# Engineering a nanobody against a RelE/ParE family toxin

The target is a bacterial RelE/ParE family toxin from a type II toxin-antitoxin system.

Target sequence: MAVKFRDSWLGQFYENDTTHRKTPKNIETALFRKIQILDAANKESDLKAPPGNRYERLIGKLHGWSSVRVNKQYRLIFCWEENIAKSTYLDPHVYRG

Starting nanobody, numbered sequentially along the chain: ELQLVESGGGLVQAGGSLTVSCAASGFELRKSAAGWSRQAPGKERELVAAILFRGTTKYADTVKGRFTISRDNAKNTLYLQMNSLKPEDTAMYYCAAAKLIPAPGEPPEFDYWGQGTQVTVSG

The two are predicted to dock like this:
Amino acid sequence: MAVKFRDSWLGQFYENDTTHRKTPKNIETALFRKIQILDAANKESDLKAPPGNRYERLIGKLHGWSSVRVNKQYRLIFCWEENIAKSTYLDPHVYRG
Amino acid sequence: ELQLVESGGGLVQAGGSLTVSCAASGFELRKSAAGWSRQAPGKERELVAAILFRGTTKYADTVKGRFTISRDNAKNTLYLQMNSLKPEDTAMYYCAAAKLIPAPGEPPEFDYWGQGTQVTVSG
């Protein structure tokens, strides 16, 4: 499987193990692990486990996009097409509940 | 297609040094949590050393200061440098790797294992 990135810095973080100013340092392990989960997924249902992913298809202005949780302050947003996460980027997000 | 192949084991005198190596194929070690475990006859396998995300290392208390784990990403090879060897270090040494790095604060859970290389410390 594969994952494709909207932002080059995120791709470099994952593929080249680089640190970037835009990467919040306290989340690097969680971020890398969630990208690994996207990269390894064979089908959309794989993204629903573990439940902490909080996988969802987004609505409104982000209709056609999907997300998985990185932590309480960040998520990854991507298009799921042909069993690949495409245009993946890191998005600040506060989960309530 | 996924393989971990250990080499470099052998017989060494107490106080001596030895380096064991693990060549990985079919996956990238840098995207993995990887490590060395050992098992002496009649004992349970125990974690000796691990190298985690971004190169953070962990060691069993019994080997701290004597053993050094390292990884060469260009060669996709894991190493364990063992110094000041003692007879109680005698064991089969296994290379291991995980599919995913562990969640923050969690120990690695290894999914792939090599066949092992014997290290025997005499004297």

All structures, and the effects of all changes, are computed predictions rather than measurements.

## Step 1. Phe53→Ser + Leu100→Lys + Pro102→Asp + Ala103→Gln

This variant ranks far lower than the starting design, which remains the reference, the best design so far. In the reference, binder Phe53 in CDR2 lies against target Phe13, Glu28, Thr29 and Phe32. In CDR3, Leu100 meets target Gln36, Ala103 meets target Arg33, and Pro102 only grazes the surface. The variant cannot be placed reliably on the target. Losing the aromatic ring is a plausible cause, but the four changes are not separated.

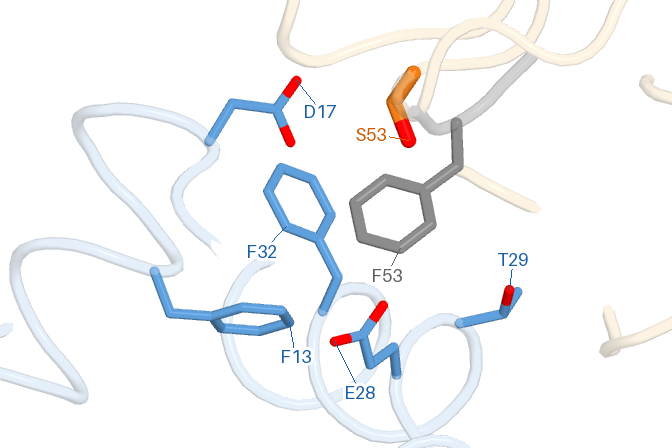
Phe53→Ser laid onto the reference pose, with the old side chain gray, the new one orange, and target Phe13, Glu28, Thr29 and Phe32 blue. Here and below, any dashes link polar atoms that lie close in one sampled model; a bond that most other predictions lack is treated as absent in the text.

## Step 2. Arg30→Ser

Predicted affinity is far lower. Binder Arg30 in CDR1 hydrogen-bonds to the backbone of target Tyr14 and Glu15 and rests against Glu15 and Asn16. Serine is probably too short to do the same, and no dependable binding mode emerges.

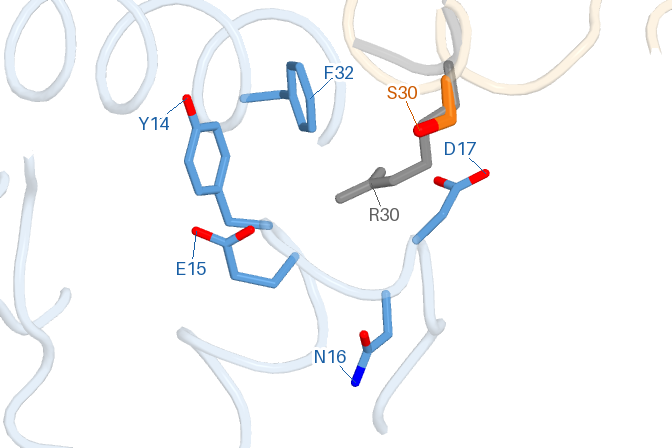
Arg30→Ser laid onto the reference pose, near target Tyr14, Glu15, Asn16 and Asp17.

## Step 3. Ile101→Gln

The variant is predicted to bind more tightly and becomes the reference. Binder Ile101 touched target Thr29, Phe32 and Arg33. Glutamine retains only the packing against Phe32, while the backbone hydrogen bonds to Arg33 and Gln36 persist. Elsewhere, target Asp17 gains a salt bridge from binder Arg30 and a hydrogen bond to its backbone from binder Arg54, so the benefit may be indirect.

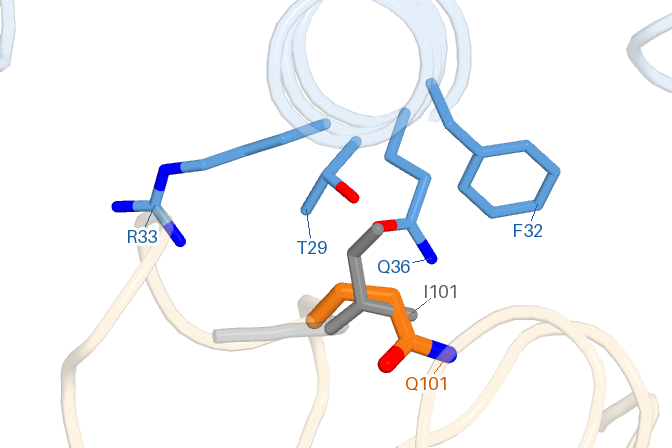
Ile101→Gln beside target Thr29, Phe32, Arg33 and Gln36.

## Step 4. Arg30→Thr + Phe53→Tyr + Arg54→Ser + Leu100→Val

Together these score far below the reference, leaving the complex uncertain. In the reference, binder Arg30 forms a salt bridge with target Asp17, and binder Arg54 with target Glu28. Short neutral side chains cannot supply these. Tyrosine also adds a hydroxyl to a closely packed ring, and valine shortens the side chain facing target Gln36 and Ile37. Any of these could contribute.

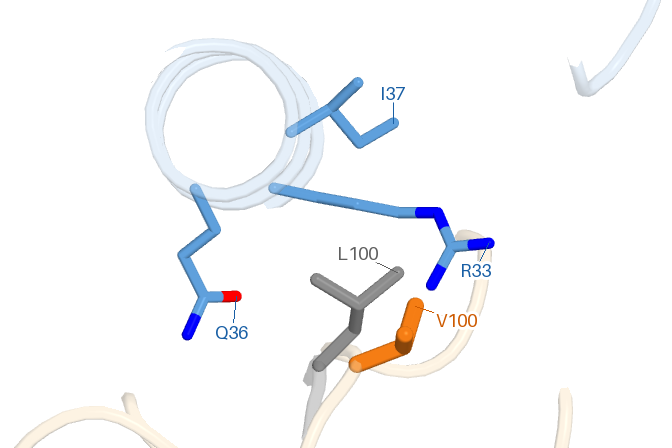
Leu100→Val laid onto the reference pose, near target Arg33, Gln36 and Ile37.

## Step 5. Lys31→Leu + Arg54→Trp + Lys99→Glu + Ala103→Asp

Much weaker binding is predicted, with no trustworthy placement. Binder Lys31 had paired with target Glu15 and lain against Tyr14 and Phe32, whereas binder Lys99 and Ala103 were peripheral. Every change removes positive charge or adds negative charge, which probably suits the acidic patch of target Glu15, Asp17 and Glu28 poorly.

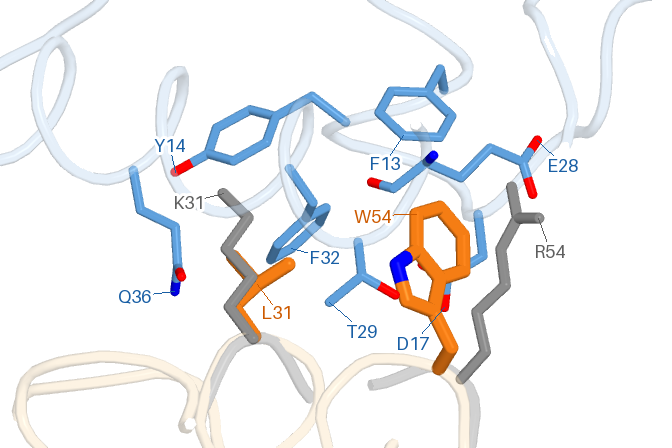
Arg54→Trp and Lys31→Leu laid onto the reference pose, among target Phe13, Tyr14, Asp17, Glu28 and Phe32.

## Step 6. Arg54→Tyr

This change alone ranks far lower. Binder Arg54 touches target Phe13, pairs with Glu28, and hydrogen-bonds to Thr19 and the backbone of Asp17 and Thr18. Tyrosine offers bulk but lacks the charge and multiple donors of the guanidinium group, which may be why the variant finds no settled position.

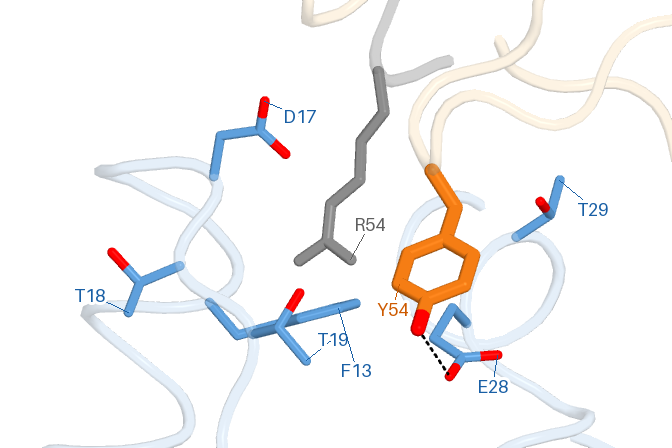
Arg54→Tyr with target Phe13, Asp17, Thr18, Thr19 and Glu28.

## Step 7. Pro102→Asp

Predicted affinity falls sharply, and the binding mode becomes uncertain. Binder Pro102 only skims target Thr29 and Arg33, so lost contacts do not explain the result. An altered CDR3 conformation is one possibility.

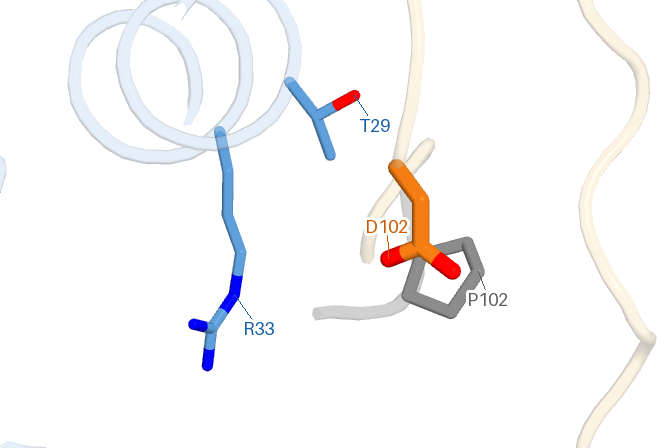
Pro102→Asp near target Thr29 and Arg33.

## Step 8. Leu52→Ile + Leu100→Pro + Pro102→Phe + Asp111→Leu

The combination scores far below the reference and yields no reliable complex. Binder Leu52 and Asp111 had no persistent target contact, while Leu100 lay against target Gln36 and Ile37. Proline restricts backbone rotation, so moving it from position 102 to 100 could reshape CDR3, although no single cause is isolated.

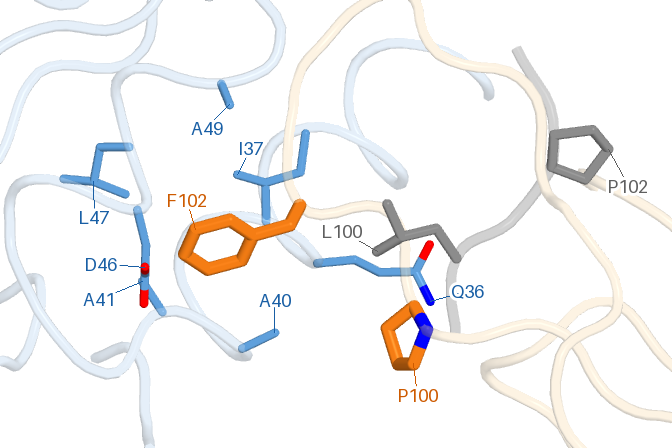
Pro102→Phe and Leu100→Pro laid onto the reference pose, with target residues including Gln36, Ile37 and Ala40.

## Step 9. Glu28→Asp + Arg54→Glu + Lys99→Ile + Pro104→Glu

This variant is predicted to bind far more weakly, and its contacts cannot be assigned. Binder Glu28 sat near the like-charged target Glu15, and aspartate keeps that charge. Binder Pro104 had rested against target Thr29 and Ala30. Reversing the charge at binder position 54, opposite target Glu28, is a likely contributor.

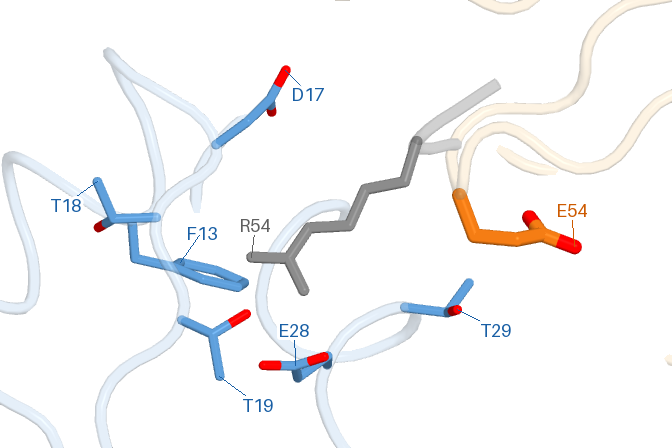
Arg54→Glu laid onto the reference pose, near target Asp17, Thr18, Thr19 and Glu28.

## Step 10. Ala103→Gly

The design ranks far lower, with no well-defined placement. Binder Ala103 makes only glancing contact with target Arg33, too little to account for the loss. Glycine may make the loop too flexible.

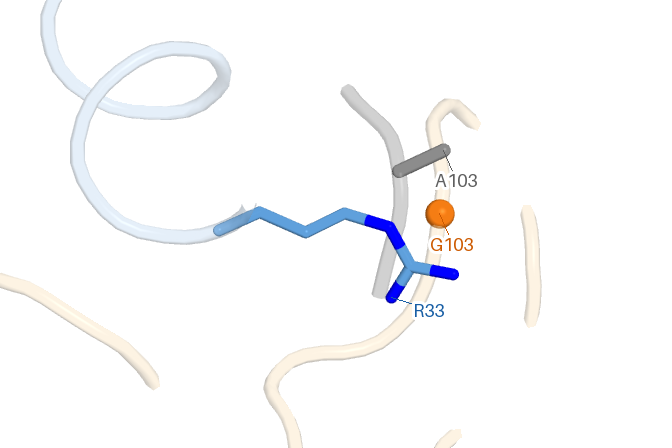
Ala103→Gly beside target Arg33.

## Step 11. Leu100→Phe

Predicted affinity is higher, and Phe100 joins Gln101 in the reference. Leucine contacted target Gln36 and Ile37. The larger ring keeps both and reaches Ala40, a turn further along the helix, probably burying more nonpolar surface. Meanwhile, binder Arg54 exchanges its hydrogen bond to the backbone of target Asp17 for a salt bridge with that residue.

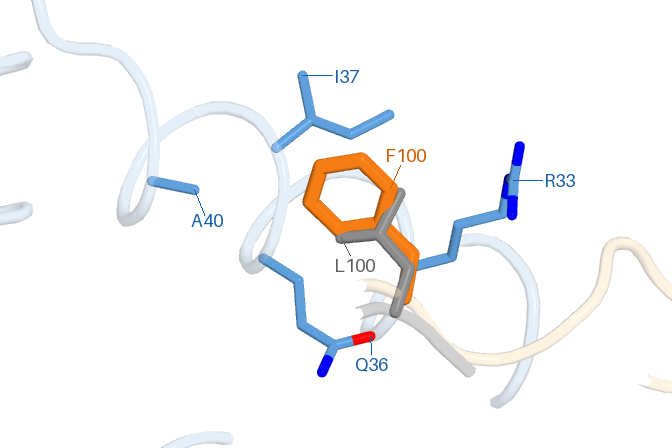
Leu100→Phe with target Arg33, Gln36, Ile37 and Ala40.

## Step 12. Ala98→Ser

The variant ranks about level with the reference and is not kept. Neither residue at binder position 98 steadily touches the target. Binder Arg54 picks up contact with target Phe13, without evident benefit.

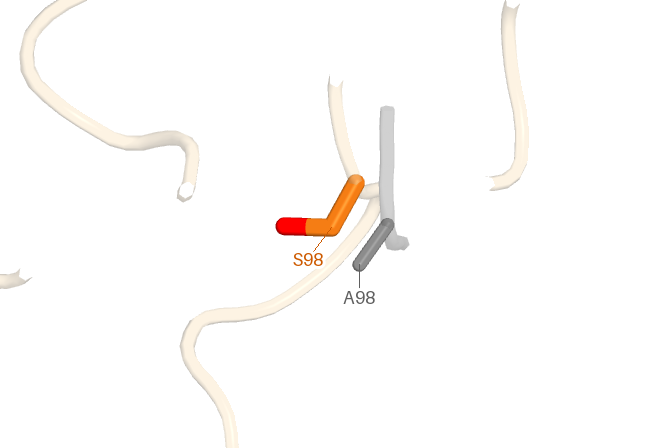
Ala98→Ser, with no target residue close enough to draw.

## Step 13. Lys58→Glu

Predicted affinity is essentially unchanged, so the reference keeps lysine. Binder position 58 makes no lasting target contact with either charge, which probably explains its tolerance. Binder Arg54 trades its salt bridge with target Asp17 back for the backbone hydrogen bond.

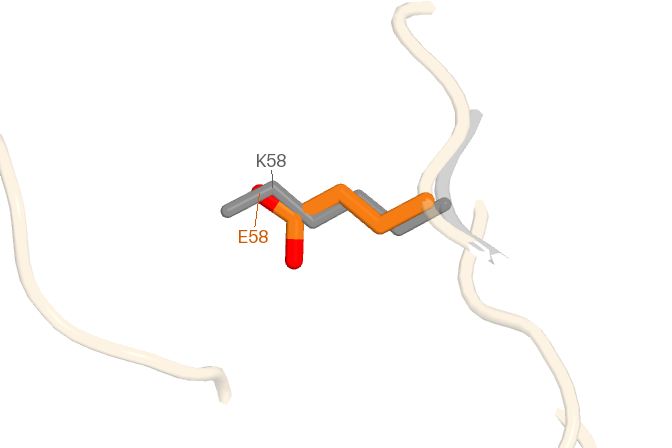
Lys58→Glu, with no target residue within drawing distance.

## Step 14. Pro102→Thr

Threonine scores far below proline, and the complex is again poorly defined. As in step 7, the faint contacts with target Thr29 and Arg33 offer no explanation. Threonine is neutral, so negative charge cannot be the shared cause.

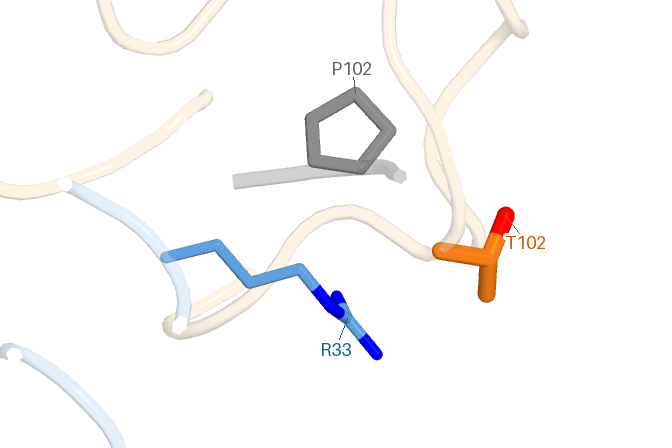
Pro102→Thr laid onto the reference pose, near target Arg33.

## Step 15. Arg30→Trp + Lys58→Glu + Gln101→Val + Pro102→Glu

This set is predicted to bind more tightly, and all four changes enter the reference. Binder Trp30 gives up arginine's hydrogen bonds and salt bridge but spreads across target Glu15, Asn16, Asp17 and Phe32. Binder Val101 keeps the backbone hydrogen bonds and the contact with target Phe32, adding packing against Arg33. Binder Glu102 settles against target Thr29, while Glu58 still has no steady partner.

Elsewhere, binder framework residues Arg71 and Asn73 engage target Asp17 through a salt bridge and a hydrogen bond, respectively. Binder Arg54 gains packing with target Thr18 but loses its bond to Thr19, and binder Lys31 and Phe53 lose touch with target Tyr14 and Phe13, respectively.

No single change can take the credit, though Lys58→Glu made little difference alone. In this combination, neither Arg30 nor Pro102 is indispensable.

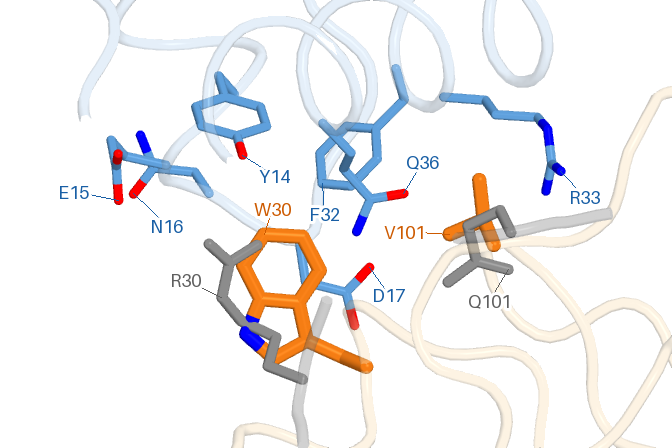
Arg30→Trp and Gln101→Val among target Glu15, Asn16, Asp17, Phe32, Arg33 and Gln36.

## Step 16. Val101→Asn

Predicted affinity is far lower, and the nanobody cannot be positioned with confidence. Binder Val101 lay against target Phe32 and Arg33. Polarity alone is an inadequate explanation, since glutamine outranked isoleucine here. Asparagine may offer too little hydrocarbon to meet Phe32, or its amide, closer to the main chain, may disturb the backbone hydrogen bonds.

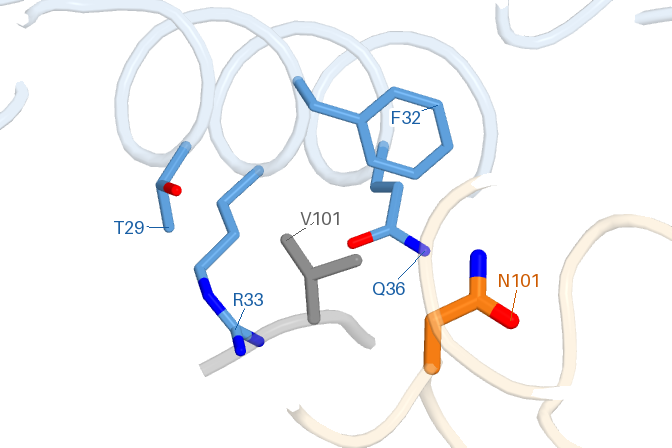
Val101→Asn with target Thr29, Phe32, Arg33 and Gln36.

## Step 17. Phe100→Leu

The reversion ranks lower, so phenylalanine stays. Binder Leu100 touches target Arg33 and Gln36 but misses Ile37 and Ala40. This agrees with step 11 in a different background, supporting the inference that reach along the helix matters.

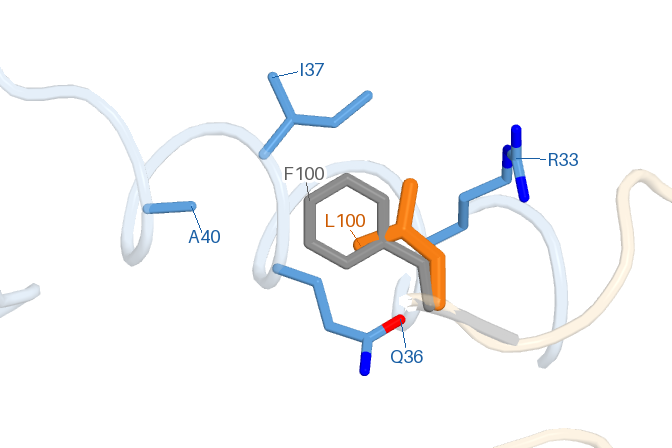
Phe100→Leu beside target Arg33, Gln36, Ile37 and Ala40.

## Step 18. Glu102→Tyr

The variant is predicted to bind more weakly. Binder Glu102 rested against target Thr29, whereas tyrosine only brushes Thr29 and Arg33. Neighboring contacts rearrange: binder Ala103 switches from target Arg33 to Thr29, binder Phe100 loses target Ala40, and binder Pro104 loses target Thr29. A new salt bridge between binder Glu106 and target Arg33 apparently does not compensate.

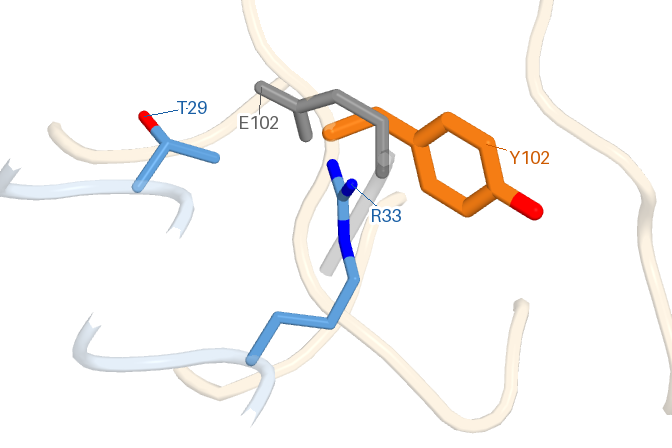
Glu102→Tyr near target Thr29 and Arg33.

## Step 19. Arg54→Leu

Leucine scores far below the reference. Binder Arg54 formed a salt bridge with target Asp17 and a hydrogen bond to the backbone of Thr18. Leucine's side chain can do neither and holds no steady contact. The nanobody shifts, separating binder Phe53, Arg71 and Pro104 from target Glu28, Asp17 and Thr29, respectively. Arg54 therefore appears to anchor the wider interface.

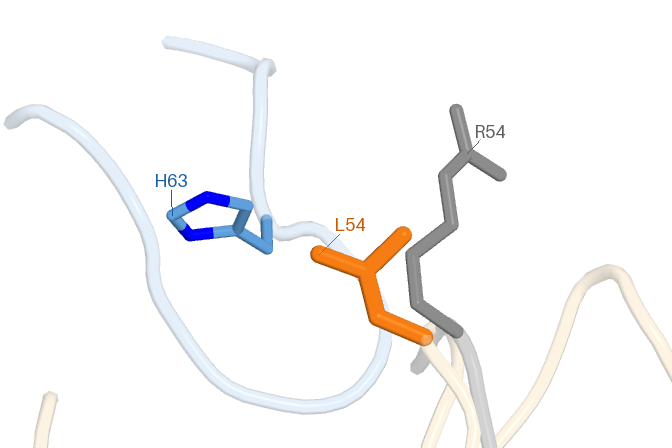
Arg54→Leu with the old binder laid onto the new pose, near target His63.

## The final design

The best design comes from step 15 and ranks far higher than the start. It carries Arg30→Trp + Lys58→Glu + Leu100→Phe + Ile101→Val + Pro102→Glu, and its interface is predicted with confidence.

Final sequence: ELQLVESGGGLVQAGGSLTVSCAASGFELWKSAAGWSRQAPGKERELVAAILFRGTTEYADTVKGRFTISRDNAKNTLYLQMNSLKPEDTAMYYCAAAKFVEAPGEPPEFDYWGQGTQVTVSG

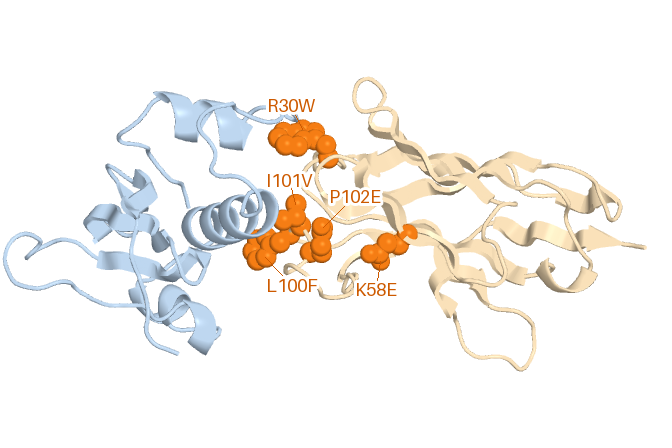
The final complex, with the target pale blue, the binder pale orange and side chains that differ from the start as orange spheres.

## What this target wants from a binder

The predictions favor positive charges and hydrogen-bond donors facing the target's acidic residues: binder Lys31 at target Glu15, and binder Arg54, Arg71 and Asn73 around target Asp17. Arg54 has the most direct support, since both of its single replacements rank far lower.

They also favor broad packing. Binder position 100 does better with phenylalanine, which reaches target Ile37 and Ala40, than with leucine. Position 30 accommodates a large side chain, arginine or tryptophan. Binder Phe53 covers target Glu28, Thr29 and Phe32, although it is never changed alone. At binder position 101, isoleucine, glutamine and valine all meet target Phe32 while preserving backbone hydrogen bonds to Arg33 and Gln36. Binder Glu102, Ala103 and Pro104 complete the contact with target Thr29, Ala30 and Arg33.

In the binder, the predictions disfavor serine at 30, tyrosine or leucine at 54, asparagine at 101, glycine at 103, and aspartate, threonine or, less severely, tyrosine at 102. Even CDR3 positions with little direct contact can strongly affect predicted affinity.